# Binding an exposed strand of the Pur operon repressor

The edge of a β-strand offers backbone amides and carbonyls that water satisfies perfectly well. To displace that water, a binder must supply well-aligned hydrogen bonds of its own, while fitting its side chains against a mixture of polar and greasy neighbors. That is the problem at this site on the Pur operon repressor from Synergistetes bacterium HGW-Synergistetes-2. All structures and binding effects described here are computed predictions, not laboratory measurements.

The target sequence is: MLQGIAETLADKDRYLPGGLIYYSDLIFNPEIALSLGYAMSSLFAGSQPDVVMTSEVKGIPIAMFAAYAMGVPLAVCRFRNRPSDGSAVGVHYPTANGDVKTMYIGTRQLKRGCRVLVVDDFMRGGSTAAGMLLMAKQFDAEVVGVGIFIASEEPENKAVPAYRSLLTLSHRDGKATLFVTPEK

The starting minibinder is: MLKITLENDGGASAEEAREYLRRFASKILEDAAEVENYDGVDEVVQYFVTPDGKTIKVTIEKE

Computed backbone of the complex, before any changes:
């Protein structure tokens, strides 16, 4: 399954300037998103989260199916405060390049002291995942893992202390290569 | 009644806290309007994290 997805994503037309990959058609396909969600849940088997946390928008399909596979709810961070989410906690934090990022979550989505599995679709430097770790901290929650669908090798210094990924994006010899992340 | 509380007991100085209020005034006022105008929004808590990891907390709530 993962090898077939990596081969599908090898299509050169999917590779965009700035190290971006087009994969929305795959993760918005329910069969593929379901398979990726179960792969994600298997990667963190035994972690026993109370909730899976992700960010809008492209993290949601994989994270929803991972949450389903683990029998827990999904919590979704937003990049703006939305009244439809009710009462909220916001975090505003600096990133490595000097920008400030903002993230909100409705207070009904996280309980104090819960165990959180963070899941997201793509990671380069990890600023979004770092924001979710900071969000969990505001609820005294324990982050039991960080799972990424596609993680870029660069930059080497990530904004999170640890993560695992399903696929790895490498840029070597001027060529982007996507491969199934080796198990450890 | 709308109540806005600033707490800088996460290690930030009062001067830092005032600078963050100035810098993020628009976001704070937008969140205050939501608490005021939407019955389902009773509270918004904002945490501003400084580069050295200190926090400034702003609570916006109905009383």
């Amino acid at each position: 399954m993962l090898q077939g997805i990596a081969e599908t994503l090898a299509d050169k037309d999917r590779y965009l300037p700035g190290g971006l990959i087009y994969y929305s058609d795959l993760i918005f396909n329910p069969e593929i998103a379901l398979s990726l969600g179960y792969a994600m849940s298997s990667l963190f088997a035994g972690s026993q989260p109370d909730v899976v946390m992700t960010s809008e928008v492209k993290g949601i399909p994989i994270a929803m199916f991972a949450a389903y596979a683990m029998g827990v709810p999904l919590a979704v961070c937003r990049f703006r405060n939305r009244p439809s989410d009710g009462s909220a906690v916001g975090v505003h934090y600096p990133t490595a390049n000097g920008d400030v990022k903002t993230m909100y979550i409705g207070t009904r989505q996280l309980k104090r002291g819960c165990r959180v599995l963070v899941v997201d679709d793509f990671m380069r430097g990890g600023s979004t995942a770092a924001g979710m770790l900071l969000m969990a901290k505001q609820f005294d929650a324990e982050v039991v893992g960080v799972g990424i669908f596609i993680a870029s090798e660069e930059p080497e210094n990530k904004a999170v202390p640890a993560y695992r990924s399903l696929l790895t994006l490498s840029h070597r010899d001027g060529k982007a290569t996507l491969f199934v992340t080796p198990e450890k | 009644m709308l109540k806005i509380t600033l707490e800088n007991d996460g290690g930030a100085s009062a001067e830092e806290a005032r600078e963050y209020l100035r810098r993020f005034a628009s976001k704070i006022l937008e969140d205050a309007a939501e608490v005021e105008n939407y019955d389902g929004v009773d509270e918004v808590v904002q945490y501003f994290v400084t580069p050295d990891g200190k926090t400034i907390k702003v609570t916006i709530e109905k009383e």

The binder has 63 residues, so every higher residue number belongs to the target. Initially, the binder's second strand pairs with target Ala88, Gly90 and His92, its first helix reaches Asn81, Val100 and Tyr104, and the intervening loop rests on Pro83. Each round alters the running best, which begins as this design.

## The paired strand and its flanks

Binder Gly40 grazes target Gly86 and Ser87, Val41 rests on Pro83 and Gly86, and Val49 pairs with His92 while touching Tyr93 and Pro94. Is the Gly40Asp + Val41Ala + Val49Ala variant a stronger or weaker binder than the running best?

Much weaker, by prediction, with no reliable bound arrangement. Trimming both valines may remove nonpolar support at either end of the strand, though losing a flexible glycine could also matter.

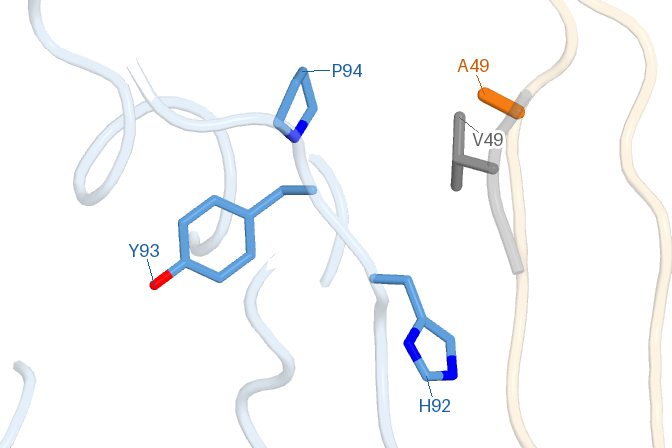
Val49Ala beside target His92, Tyr93 and Pro94, with the old side chain gray, the new one orange and target residues blue. Each close-up shows one of several predicted models, with close polar atoms joined by dashes; the text goes by what most predictions agree on, which may be fewer bonds.

Lys27 brushes His92 and Thr102, Glu34 hydrogen-bonds to Asn81 and touches Pro83, and the backbone of Glu43 bonds to Ser87 and Ala88. Can Lys27Phe + Glu34Asp + Glu43Arg be regarded as beneficial?

No, it is predicted to be highly detrimental, and the binder's placement becomes uncertain. The shorter aspartate might not reach Asn81, but the added ring and the charge reversal are also suspects.

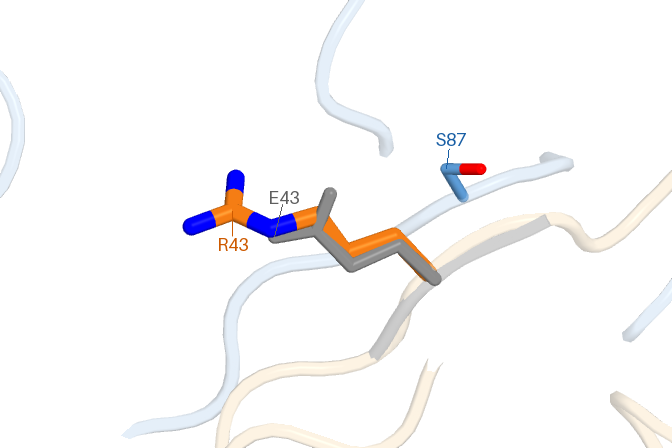
Glu43Arg near target Ser87, with the variant laid onto the earlier pose.

Val41 covers Pro83, Glu43 bonds to Ser87 and Ala88, and Tyr47 pairs with Gly90 and His92 while leaning on Val89 and Gln138. Say we engineer in Val41Ile + Glu43Pro + Tyr47Trp: gain, loss or no real change?

A large predicted loss, without a trustworthy pose. Proline lacks the amide hydrogen used in strand pairing, which makes it a plausible cause, although the two enlarged side chains may contribute.

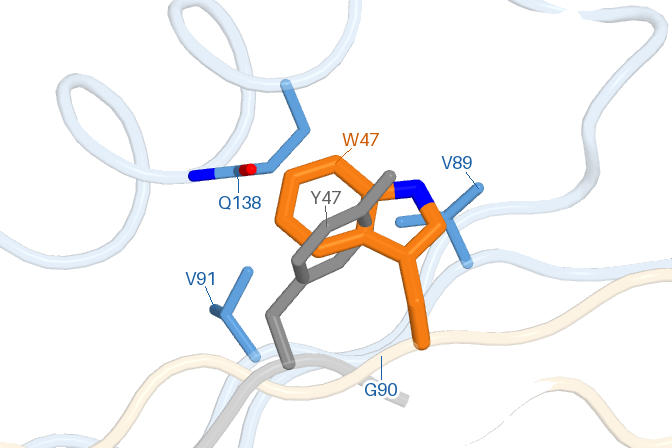
Tyr47Trp laid onto the earlier pose, beside target Val89, Gly90, Val91 and Gln138.

Arg23 and Pro51 only skim Val100 and Pro94, respectively, while Tyr47 lies against Val89 and Gln138. What consequence does Arg23Lys + Tyr47Trp + Pro51Val have?

Predicted binding weakens. The binder shifts, so that Trp47 pairs with Ala88 and Gly90 and touches Thr107. Lys23 and Val51 make no lasting contact, and the helix loses hydrogen bonds to Asn81. The indole may be too bulky for the original strand alignment.

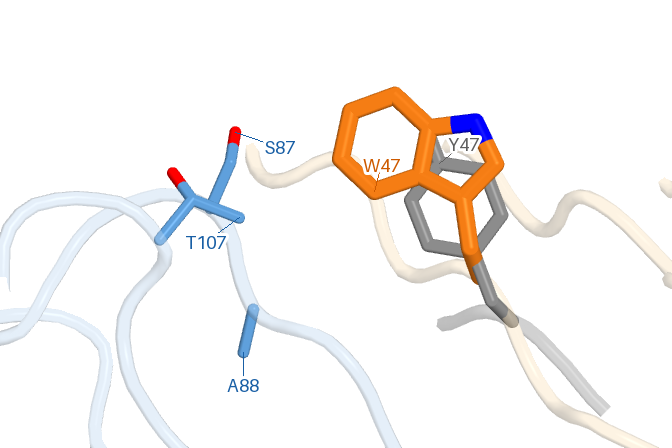
Tyr47Trp with target Ser87, Ala88 and Thr107, the old binder laid onto the new pose.

Val45 pairs through its backbone with Ala88 and Gly90. Does Val45Tyr make a stronger or weaker binder?

Weaker, in the prediction, and no dependable pose emerges. With these neighbors the larger ring may be hard to accommodate, but there are no reliable contacts to show why.

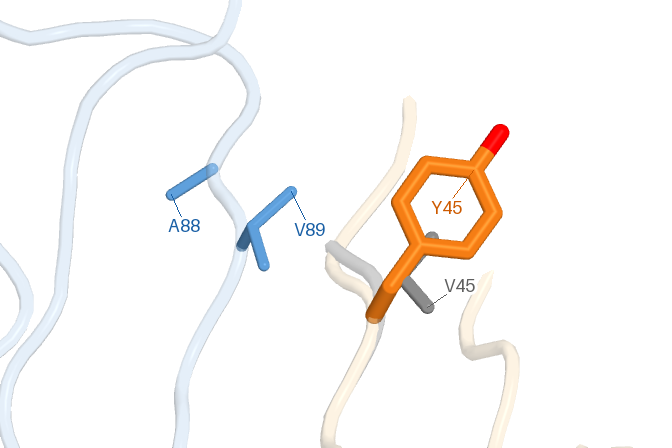
Val45Tyr beside target Ala88 and Val89.

## Around target His92 and Gln138

Thr55, on the binder's third strand, has no persistent target contact. Is Thr55Glu beneficial?

No, it is computed to be detrimental. Glu55 hydrogen-bonds to Gln138, and the helix gains contact with Val100 and His92, but Val49 loses its hold on His92, Tyr93 and Pro94. An exposed hydrogen bond probably cannot repay loosening that end of the strand.

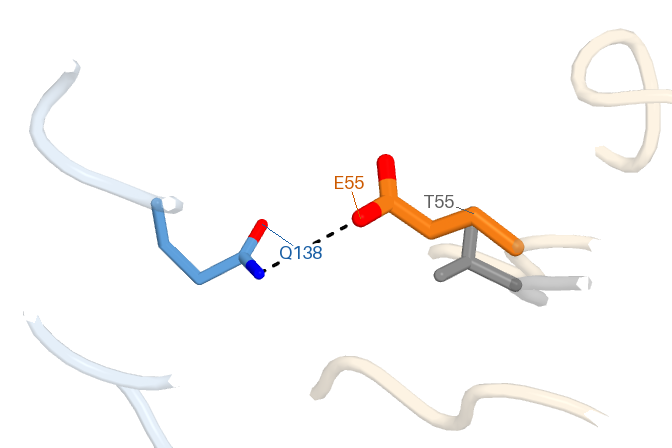
Thr55Glu with target Gln138.

Gln46 lightly touches Gly90, His92 and Tyr104, Tyr47 leans on Val89 and Gln138, and Val49 meets Tyr93 and Pro94. Suppose we introduce Gln46Leu + Tyr47Ser + Val49Lys: gain, loss or no real change?

A predicted loss. Leu46 settles against Gly90 and Tyr104, and Ser47 keeps its pairing while hydrogen-bonding to Gln138. Lys49, however, gives up the valine's contacts and sits near target Lys137, so repulsion between like charges may outweigh those additions.

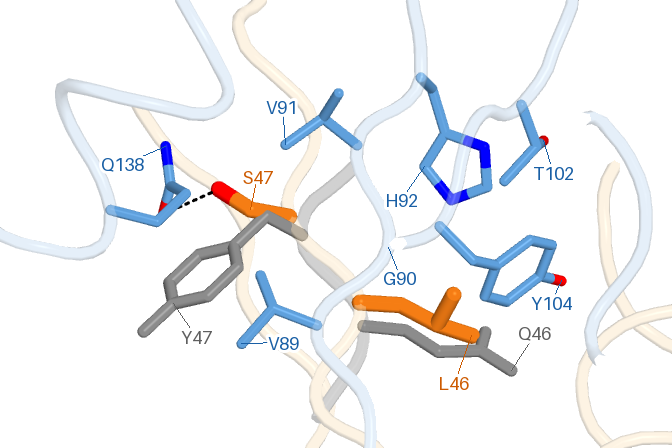
Tyr47Ser and Gln46Leu among target Val89, Gly90, His92, Tyr104 and Gln138.

Glu43 holds Ser87 and Ala88 through its backbone. What does Glu43Ala alone do to binding?

Modelled binding becomes weaker. Ala43 keeps both attachments, and Tyr20 and Phe24 gain contact with His92, yet Val49 slips from His92 and Tyr93. The local contacts do not explain this distant effect.

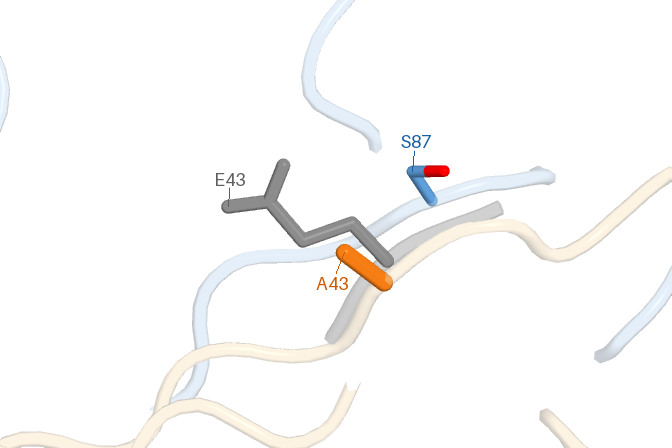
Glu43Ala beside target Ser87.

Glu43 bonds to Ser87 and Ala88, Gln46 skims His92 and Tyr104, and Tyr47 touches Val89 and Gln138. Is Glu43Ala + Gln46His + Tyr47Val stronger or weaker than the running best?

Stronger, by prediction, and it becomes the running best. His46 hydrogen-bonds to His92 and lies against both it and Tyr104, while Asp31 releases Tyr104. Val47 retains the pairing and the Gln138 contact. Since Ala43 alone fares worse, the benefit likely involves the histidine's polar ring, the strand-favoring valine, or their combination with the alanine.

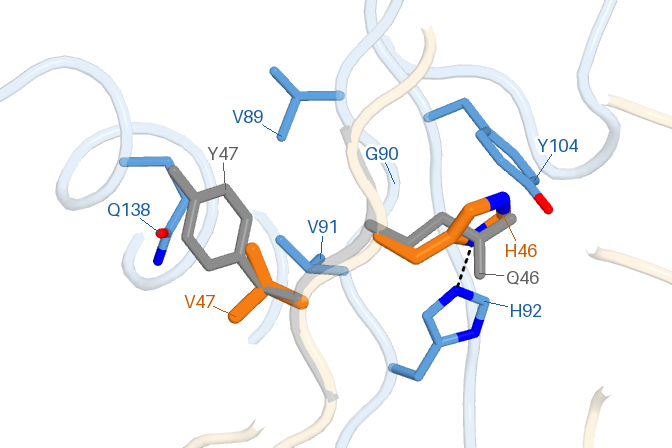
Tyr47Val and Gln46His among target Val89, Gly90, His92, Tyr104 and Gln138.

Tyr38 rests on Pro83, Ala43 bonds to Ser87 and Ala88, and Phe48 lies against His92. Does Tyr38Arg + Ala43Thr + Phe48Tyr help engage the target?

No, the computed effect is strongly detrimental. The new residues keep those contacts, and Tyr48 adds Val100. However, Glu34 loses its bond to Asn81 and Val49 again leaves His92 and Tyr93, suggesting poorer seating that cannot be traced to one change.

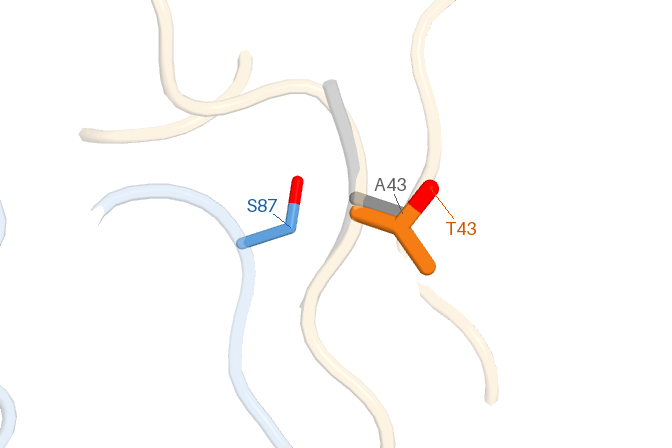
Ala43Thr beside target Ser87.

## The target's Asn81 loop and the adjoining strand

Val44 makes only glancing contact with Asn81 and Ala88. Say we build in Val44His: gain, loss or no real change?

A predicted gain, which is carried forward. His44 hydrogen-bonds to the backbone of Ala88. Lys27 moves from His92 to Tyr104 and bonds to Asn81, replacing Asp31 and Glu34 as its partner. Histidine probably suits this spot because it can satisfy polar groups that valine cannot.

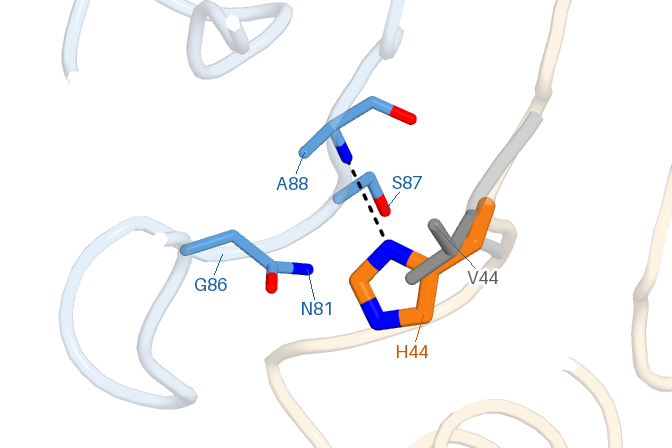
Val44His with target Asn81, Gly86, Ser87 and Ala88.

Val41 covers Pro83 and Gly86, Val47 touches Gln138 from the paired strand, and Phe48 meets His92. What follows from Val41Thr + Val47Gln + Phe48Gln?

Predicted binding becomes far weaker, with no well-defined complex. Each change makes a nonpolar side chain polar, plausibly reducing the reward for burying this surface.

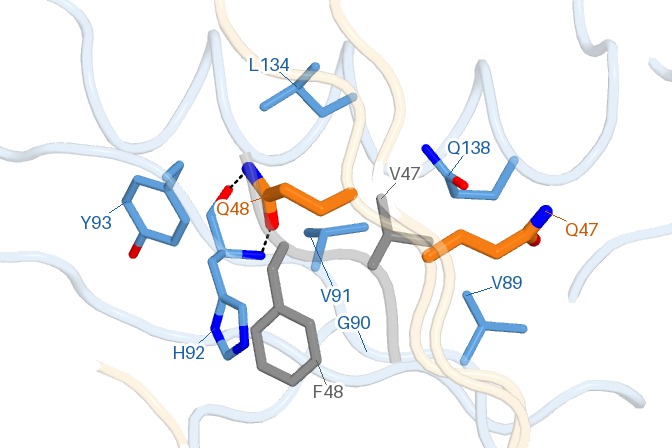
Val47Gln and Phe48Gln near target Val89, His92, Tyr93, Leu134 and Gln138.

Tyr38 touches Pro83, His46 bonds to His92 and contacts Tyr104, and Val47 meets Gln138. Is Tyr38Thr + His46Ile + Val47Ala a stronger or weaker binder?

Much weaker, as modelled. Ala47 preserves the pairing and the Gln138 contact, but Ile46 cannot hydrogen-bond through its side chain and merely grazes Gly90 and His92. Thr38 hardly reaches Pro83, and Val41 loses it. Thinner packing in both regions may be responsible.

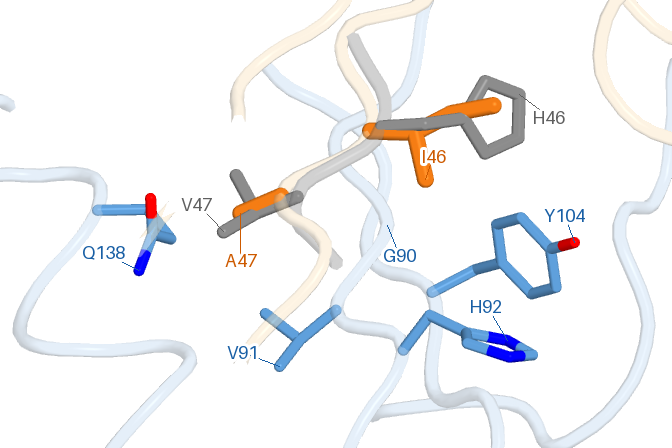
Val47Ala and His46Ile near target Gly90, Val91, His92, Tyr104 and Gln138.

Glu34 and Val41 both lean on Pro83, and Val47 pairs with Gly90 and His92. Can Glu34Ser + Val41Ser + Val47Thr be considered beneficial?

No, it is predicted to be very detrimental, leaving the pose unresolved. Two small serines probably cover the nonpolar proline ring poorly, though the threonine's share is unknown.

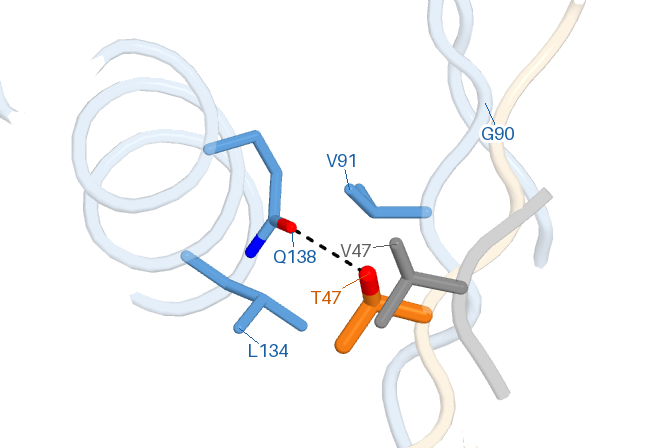
Val47Thr beside target Gly90, Val91, Leu134 and Gln138.

Glu34 lies against Pro83. If we make Glu34Lys alone, is there a gain, a loss or no real change?

A computed loss. Lys34 still touches Pro83 and bonds to the backbone of Asn81. Asp31 and His44 also bond to Asn81, while Lys27 leaves it and Tyr104. The extra bonds are evidently not enough, perhaps because positive charge is unwelcome near target Arg82.

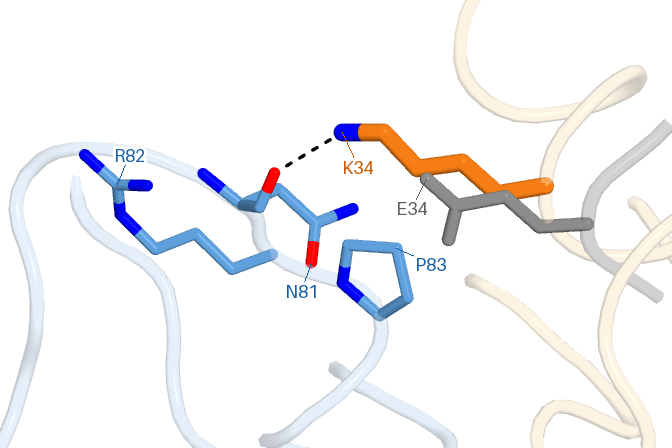
Glu34Lys with target Asn81, Arg82 and Pro83.

Lys27 bonds to Asn81 and touches Tyr104, Tyr38 rests on Pro83, and Val45 contacts Val89 while pairing with Ala88 and Gly90. How does Lys27Asn + Tyr38Leu + Val45Ile affect binding?

It becomes much weaker in the prediction. Leu38 and Ile45 keep their predecessors' contacts, but Asn27 only brushes Tyr104. Although Asp31 and Glu34 regain Asn81, Val41 comes off Pro83, which may signal a poorly seated loop.

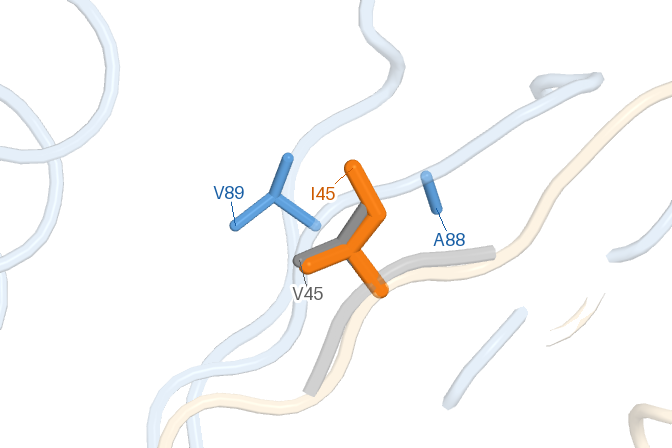
Val45Ile beside target Ala88 and Val89.

Asp31 grazes Asn81, Tyr38 touches Pro83, and Val45 lies against Val89. Is Asp31Ala + Tyr38Ser + Val45Tyr stronger or weaker than the running best?

Stronger, by prediction, and these changes are kept. Tyr45 maintains the pairing and spans Val89 and Thr107, while Ala31 and Ser38 make little or no contact. Glu34 and His44 now bond to Asn81, with His44 giving up its Ala88 bond and Lys27 withdrawing. Because Val45Tyr alone weakens predicted binding in the starting design, its fit probably depends on the accompanying or earlier changes.

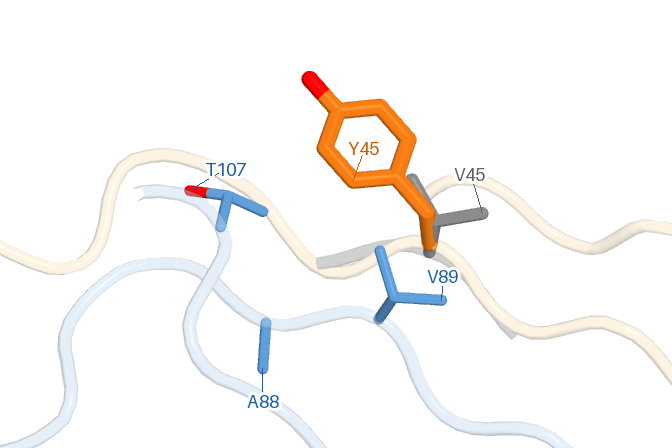
Val45Tyr with target Ala88, Val89 and Thr107.

Arg23 skims Val100, His46 both bonds to and rests against His92, and Pro51 brushes Pro94. Is Arg23Ile + His46Gln + Pro51Ser beneficial?

No, the predicted harm is large. Gln46 keeps the hydrogen bond but not the packing, Ile23 has no stable contact, and Ser51 remains marginal. Val47 picks up Val91. The missing histidine ring may matter, as may loop flexibility after proline is removed.

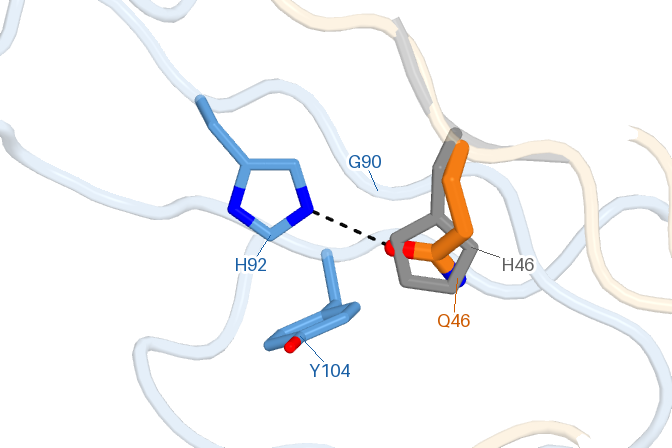
His46Gln with target Gly90, His92 and Tyr104.

## What the site asks of a binder

The best design overall carries Asp31Ala + Tyr38Ser + Glu43Ala + Val44His + Val45Tyr + Gln46His + Tyr47Val. Its modelled interface is confident, and its predicted binding is far better than at the start.

Its sequence is: MLKITLENDGGASAEEAREYLRRFASKILEAAAEVENSDGVDAHYHVFVTPDGKTIKVTIEKE

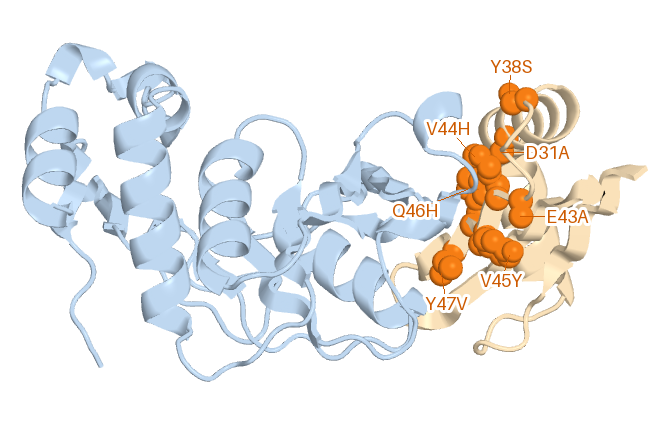
The final complex, with the target pale blue, the binder pale orange and side chains that differ from the start as orange spheres.

The predictions favor an unbroken strand whose positions 43, 45, 47 and 49 pair with target Ala88, Gly90 and His92. They favor compact nonpolar residues at its ends: Val41 on Pro83 and Gly86, and Val49 on Tyr93, Pro94 and Leu134. Between these, the preferred arrangement has histidines at 44 and 46 for Asn81 and His92, a modest valine at 47 beside Gln138, and phenylalanine at 48 against His92. Tyr45 covers Val89 and Thr107, but is favored only alongside other changes. From the helix, Glu34 serves Asn81 and Pro83, and Phe24 covers Val100.

The predictions disfavor lysine at 34 and glutamate at 55, despite the hydrogen bonds they add. With less certainty, since these changes come in groups, they argue against proline at 43, tryptophan at 47, positive charge at 49, and small or polar replacements for the end valines.